# Tuning a minibinder against a riboflavin-pathway deaminase

The target is diaminohydroxyphosphoribosylaminopyrimidine deaminase from Cytophagales, an enzyme of riboflavin biosynthesis. The site consists mostly of loops, flanked by a helix near the chain's end.

Target sequence: MSDELYMRRVLELAERGKDKVAPNPLVGCILVKDDQIIGEGWHQEYGKAHAERNAIDSVKNPELIPGSTAFVNLEPCSHYGKTPPCSDLLVHHRVKRVVISNIDPNPLVDGGGIKKLREAGIEVIVGILKQEGEALNHAFFQHMKQKIGPESIIS

Starting minibinder, 74 residues: WSEEELDREVERYFEQIRKVKSMRELFRLLLRISKSMPYSLFERIADKMERRVENQDLSDDAKEGVLYFLDGSH

Here is the predicted structure of the unmutated complex.
Amino acid sequence: MSDELYMRRVLELAERGKDKVAPNPLVGCILVKDDQIIGEGWHQEYGKAHAERNAIDSVKNPELIPGSTAFVNLEPCSHYGKTPPCSDLLVHHRVKRVVISNIDPNPLVDGGGIKKLREAGIEVIVGILKQEGEALNHAFFQHMKQKIGPESIIS
Amino acid sequence: WSEEELDREVERYFEQIRKVKSMRELFRLLLRISKSMPYSLFERIADKMERRVENQDLSDDAKEGVLYFLDGSH
């Protein structure tokens, strides 16, 4: 099965979070080993586990995760929020290859998730179904470009 | 850290957030805050910020940016 077919499954999973995750983007993830999907997940609700964590937790035999390929529609995070970053999660589980549809539209100065993955020796492919991934998350990409500070000096 | 000390720090952070002008500046500030302390302390700070952000004198875009960062990017 091609990387595009796996990424189509990821986009279908991601869409399941519609209306439940705002202001977060719609994100799906699958793990593939030996041309078989061994785990899958999506970000189901704001404040709940991320797609990557759900996909990893769904794997019945965790010993299959090392050397697997992770497909995720949006670049895994590289910062700490309320939970540890998903790029670190994928490194910890020794994923061999990560296939991404879209880069995070606002990468931080200290590096993005792609940089952390590559520095750990993980192969990273970017841009699979890029246009479809952008369409899925159009509102999120637009939001990330907004001005947020005061427009006047009054306040 | 007592709850009162955390409350004061959270209010200081919101004062800094009110001064930023872009999503990029917001995320740089929040990242700097998260790296300035042990994760266990940041987790407590983040929880308080998440619960309070709706009541802050911030634009809707700023509130959403804070919520997005605190839940972790994807």

Every structure, gain, loss and neutral result here is computed, not measured. Each round mutates the working design, the best so far, and only improvements carry forward.

## 1. E43M/H74N

Binder E43 grazes target K82, while binder H74 rests against target V27 and H50 and shares a backbone hydrogen bond with C77. Does E43M/H74N do anything to binding at all? Not really, it is predicted to be neutral. M43 stays marginal, and N74 trades the histidine's contacts for target P76.

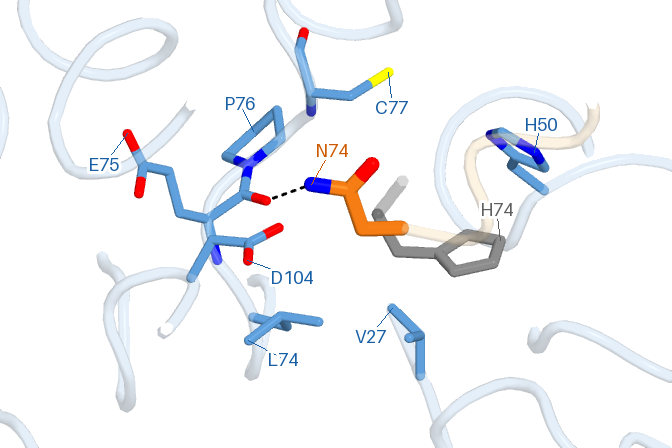
H74N, old side chain gray and new orange, with target residues including V27, H50 and P76 in blue. In every panel, a dashed line is a polar contact in that particular model; the description keeps to bonds found in a majority of the models.

## 2. F69V

Binder F69, in helix 4, leans on target H79 and hydrogen-bonds to it through the backbone. Does the F69V variant gain or lose affinity? It loses predicted affinity. No reliable pose emerges, but the ring may help seat this version of the binder.

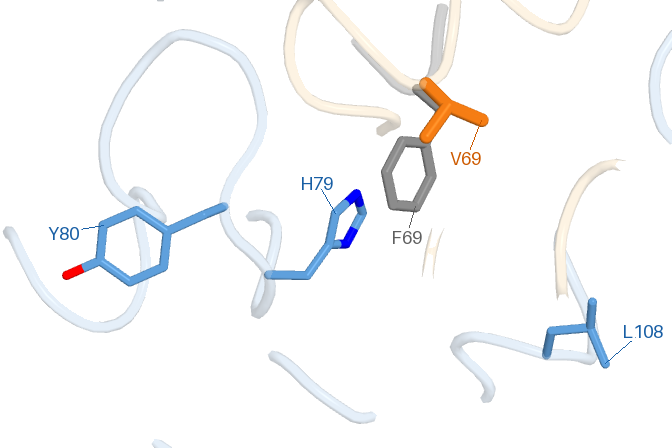
F69V beside target H79, Y80 and L108.

## 3. E43M/D71N

Binder E43 skims target K82; binder D71, in the terminal loop, touches target Y46 and hydrogen-bonds with N24, G47 and H50. Will the target be bound less tightly after E43M/D71N? No, about equally tightly, as modelled. M43 makes no lasting contact, and N71 keeps only the backbone bond to target H50. New contacts elsewhere, including target I154, may compensate.

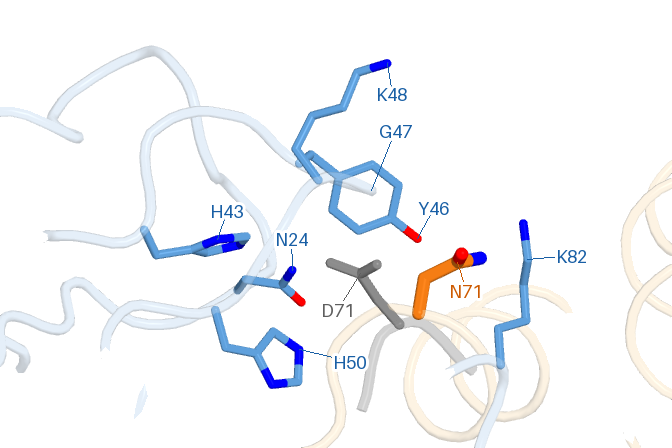
D71N among target N24, Y46, G47 and H50.

## 4. E43M/F69V/H74N

Binder E43 lies near target K82, F69 against target H79, and H74 against target V27, H50 and C77. Does the E43M/F69V/H74N variant still hold on as well as before? No, it is predicted to hold on less well, with no dependable pose. Only F69V separates this from neutral round 1, which points to that mutation.

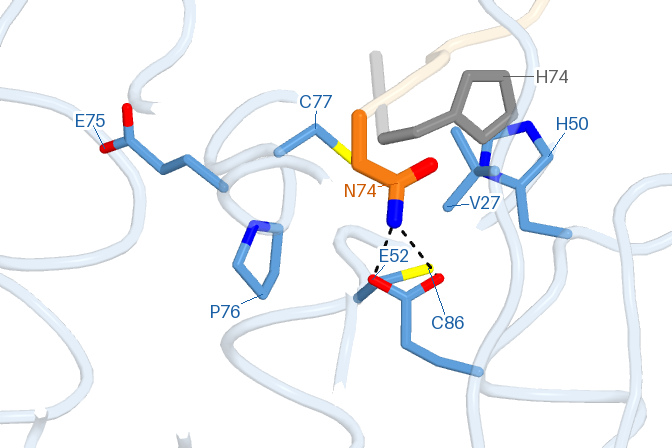
H74N near target V27, H50 and C77.

## 5. M23V/S73P/H74N

Binder M23 meets target H143, M144 and I148. Binder S73 brushes target H50, C77, H79 and D104, beside H74 on target V27, H50 and C77. Does M23V/S73P/H74N impair binding? No, predicted binding is left intact. V23 shifts toward the target's tail, P73 grazes target H50, and N74 adds hydrogen bonds to target E52 and L74. Lost packing against target P23 and P25 may offset these gains.

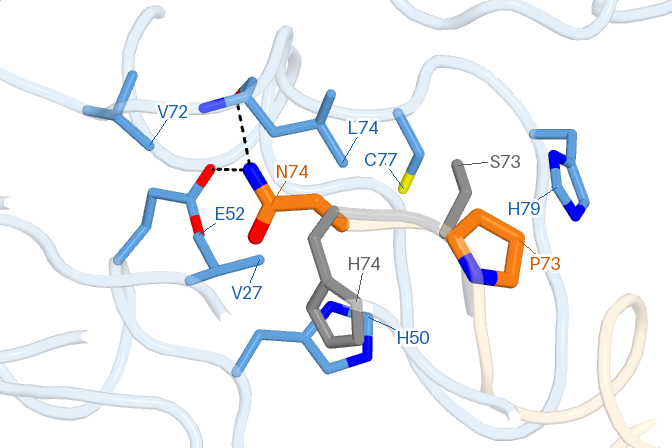
H74N and S73P with target H50, E52, L74 and C77.

## 6. Y39G/E50D/S73P

In helix 3, binder Y39 lies against target Y80 and T83, bonding to the K82 and T83 backbone. Binder E50 engages target Y46 and K82, while S73 makes only glancing contacts. Does Y39G/E50D/S73P do anything to binding? Yes, it strengthens predicted binding and becomes the working design.

G39 hardly reaches the target, D50 keeps the salt bridge to target K82, and P73 touches only lightly. Binder F42 and E43 now settle against target Y80. Removing the bulky tyrosine may let helix 3 sit closer, though no mutation is tested alone.

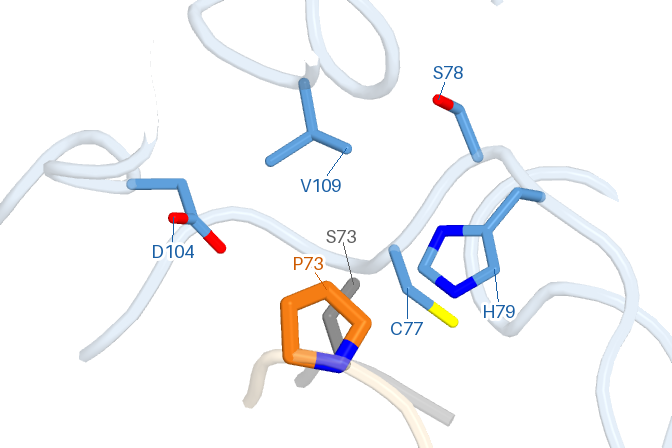
S73P near target C77, H79 and D104.

## 7. S34V/A46D/H74M

Binder S34 skims target Y80, A46 nestles against target G81 and K82, and H74 sits in a pocket, hydrogen-bonded to target E52. Does S34V/A46D/H74M gain or lose affinity? It loses a great deal of predicted affinity and yields no trustworthy pose. Aspartate may crowd the alanine's snug spot, and methionine cannot replace histidine's hydrogen bond, but the effects cannot be separated.

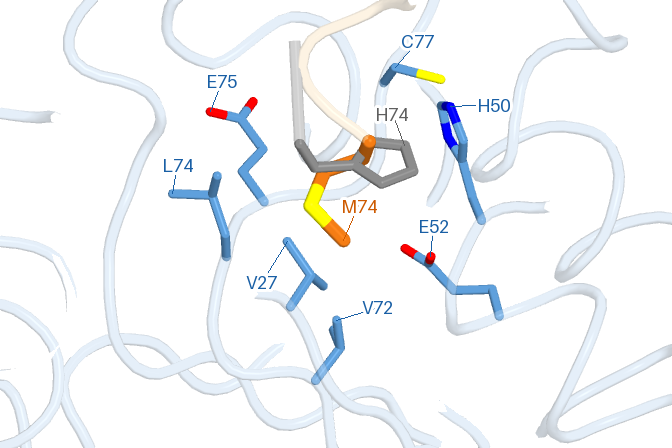
H74M among target V27, H50, E52 and L74.

## 8. E43L

Binder E43 now lies across target Y80, K82, T83 and P84. Will the target be bound less tightly after E43L? No, computed binding is about equally tight. Leucine touches the same residues, suggesting that the negative charge is dispensable.

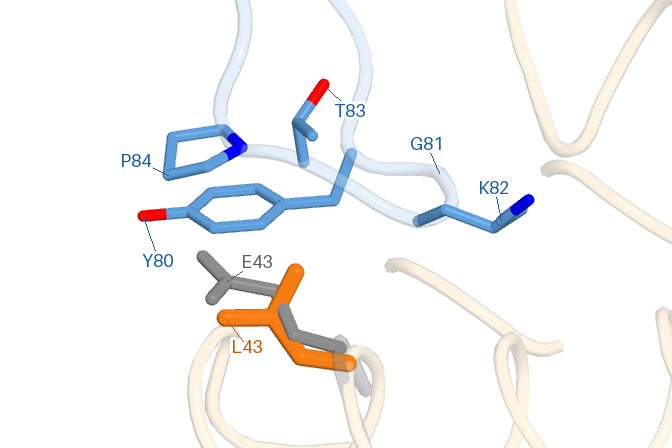
E43L against the target loop from Y80 to P84.

## 9. L67Y

Binder L67 contacts target Y46 through packing and a backbone hydrogen bond. Does the L67Y variant still hold on as well? Yes, about as well in the prediction. Tyrosine adds contact with target P23, but the backbone bond goes, and binder H74 loses its bond to target E52. These changes may cancel.

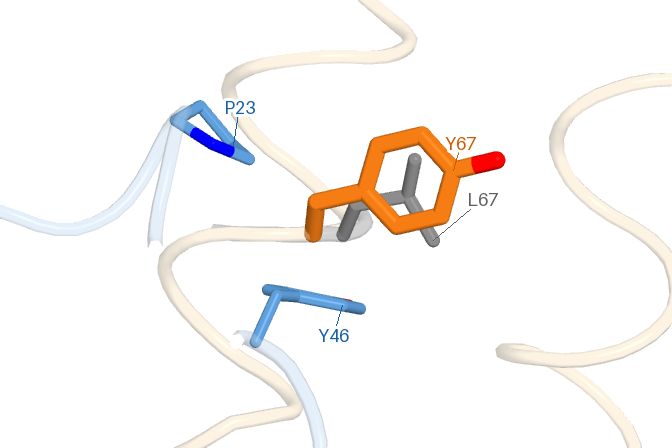
L67Y beside target P23 and Y46.

## 10. E43A/D47E/L70P

Binder E43 covers the target's Y80–P84 loop, D47 brushes target K82, and L70 bonds to that lysine backbone to backbone. Does E43A/D47E/L70P impair binding? Yes, predicted binding is impaired, and the pose is uncertain. Proline lacks an amide hydrogen and may distort helix 4, while alanine offers less packing surface; either could contribute.

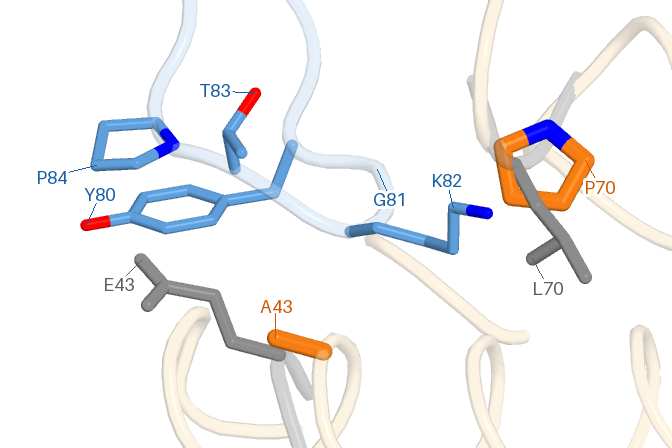
E43A and L70P with target Y80, K82 and P84.

## 11. F69T/L70Q

Binder F69 rests on target H79, and L70 holds the backbone of target K82. Does F69T/L70Q affect binding at all? Yes, it is predicted to weaken it. Without a credible pose, one can only suspect that polar replacements unsettle this hydrophobic end of helix 4.

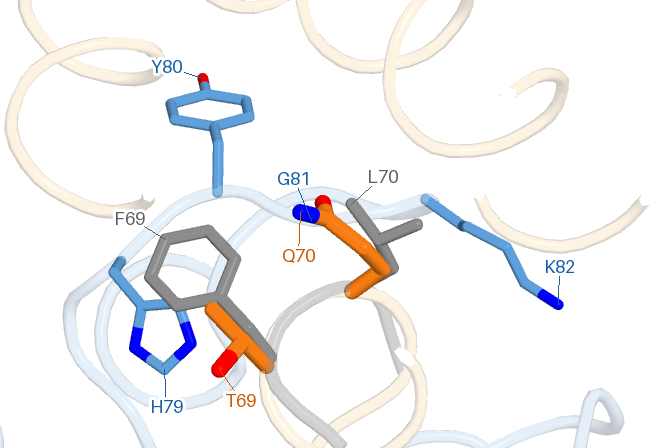
F69T and L70Q near target H79 through K82.

## 12. E43M

Binder E43 still spans target Y80, K82, T83 and P84. Does the E43M variant gain or lose affinity? It gains predicted affinity and is carried forward.

Methionine has the same partners, as leucine does in round 8, so contacts alone do not explain the gain. Its flexible, unbranched chain may fit better. In rounds 1 and 3 this position scarcely reaches the target, which may be why no benefit appears there.

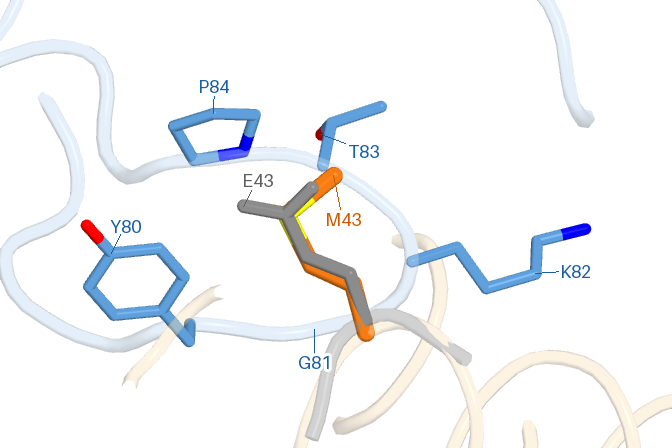
E43M against target Y80, K82, T83 and P84.

## 13. D71N/H74N

Binder D71 contacts target N24, Y46 and G47 and forms a salt bridge with K82. Binder H74 retains only its backbone bond to target C77. Will the target be bound less tightly after D71N/H74N? No, more tightly, as modelled, and both mutations stay.

N71 hydrogen-bonds to target Y46, K82 and H50. N74 bonds to target H50 and E52 and the backbone of L74, E75 and C77. A compact amide, both donor and acceptor, seems to suit this polar pocket. Each mutation appears in earlier neutral variants, so the pairing or the surroundings probably matter.

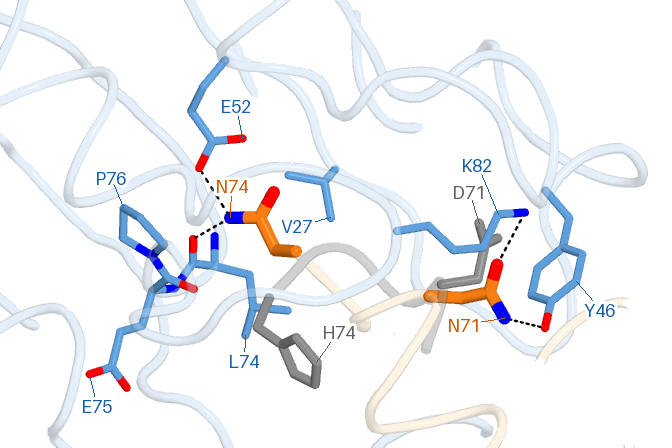
H74N and D71N with target Y46, E52, L74 and K82.

## 14. M23V/E25A

Binder M23 lies along target I148, S152 and I154, while binder E25 has no regular partner. Does the M23V/E25A variant hold on as well as before? Yes, its expected grip is about the same. Valine preserves methionine's contacts and A25 stays clear, suggesting that neither original side chain is essential.

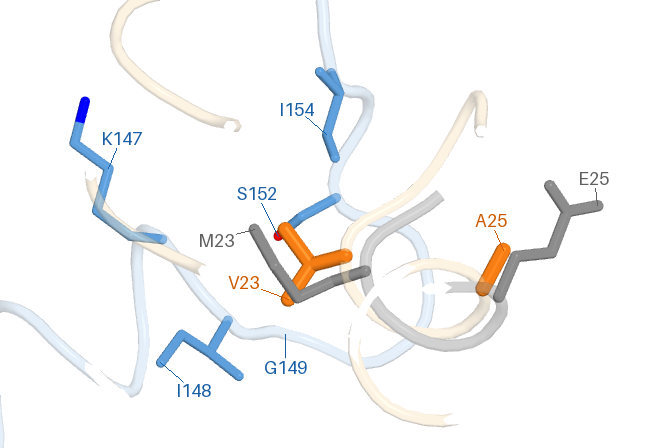
M23V and E25A near target I148, S152 and I154.

## 15. F27K/F42H

Binder F27 presses against target N106, L108 and I148, and F42 against target Y80 and G81. Does F27K/F42H impair binding? Yes, predicted binding is severely impaired.

K27 gains a salt bridge to target D110 and a hydrogen bond to P107 but leaves N106 and I148. H42 loses target G81, and the binder's terminal loop sheds backbone bonds. The new polar contacts apparently cannot replace the aromatic packing, though either mutation could dominate.

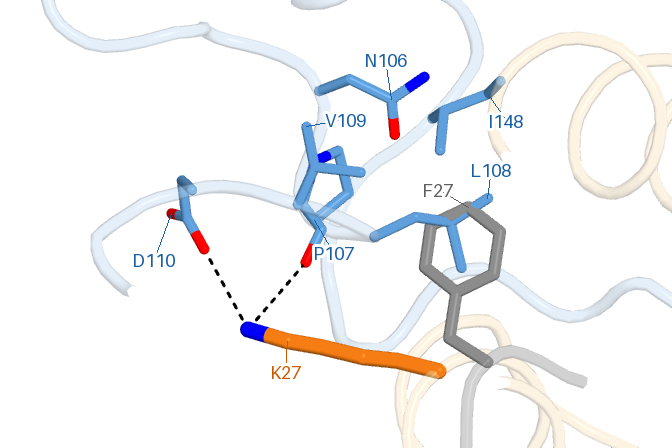
F27K among target N106, L108, D110 and I148.

## 16. L26A/Y68L/F69V

Binder L26 touches target I154, and F69 target H79. Binder Y68 hydrogen-bonds to target D104 amid N106, F140, M144 and I148. Does L26A/Y68L/F69V do anything to binding? Yes, it strengthens computed binding and becomes the working design.

A26 loses contact, L68 keeps only target M144, and V69 skims target H79 through G81. Meanwhile, binder R24 gains a hold on target I148. The smaller side chains may let the helices reseat together, but the contacts do not fully explain the gain. F69V, unfavorable alone in round 2, is accommodated here.

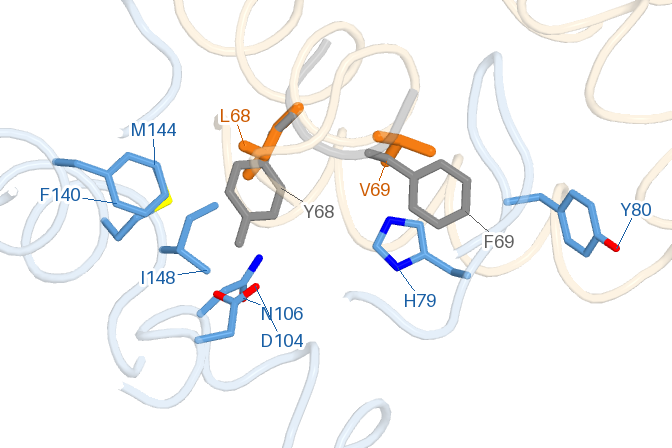
Y68L and F69V with target H79, D104, F140 and M144.

## 17. D47E

Binder D47, in helix 3, only just reaches target K82. Does the D47E variant gain or lose affinity? Neither; predicted affinity is essentially unchanged. The longer glutamate lies against the lysine without forming a salt bridge, which may be why it adds little.

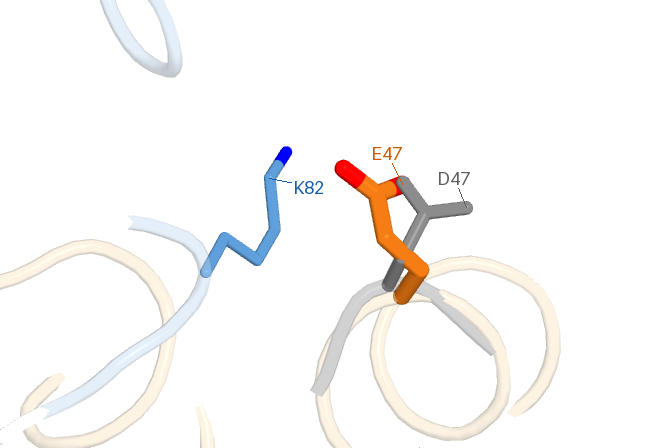
D47E beside target K82.

## What this target asks of a binder

The best design comes from round 16 and carries L26A/Y39G/E43M/E50D/Y68L/F69V/D71N/S73P/H74N. It is predicted to bind far better than the start, with a confidently modelled interface.

Final sequence: WSEEELDREVERYFEQIRKVKSMREAFRLLLRISKSMPGSLFMRIADKMDRRVENQDLSDDAKEGVLLVLNGPN

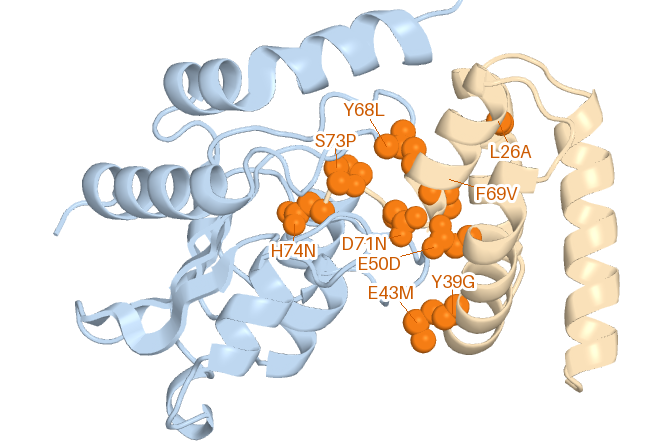
The final complex, target pale blue and binder pale orange, with side chains that differ from the start as orange spheres.

The predictions favor nonpolar cover for the target's Y80–P84 loop: aromatic F42, flexible M43 and small A46 on the binder, with acidic D50 pairing with target K82. On the other flank, they favor hydrophobic binder F27 against target L108 and I148, supported by binder R24 on target I148 and E151, and binder L68 on target M144.

In the polar pocket, they favor amides at binder positions 71 and 74, reaching target K82 and E52 respectively, with backbone hydrogen bonds from binder L70 and G72.

They disfavor combinations that put charged or polar residues at binder positions 27, 42, 46 or 69, proline or glutamine at 70, or methionine at 74. Shrinking binder F69 is favored only in company, in a later design that also trims positions 26 and 68.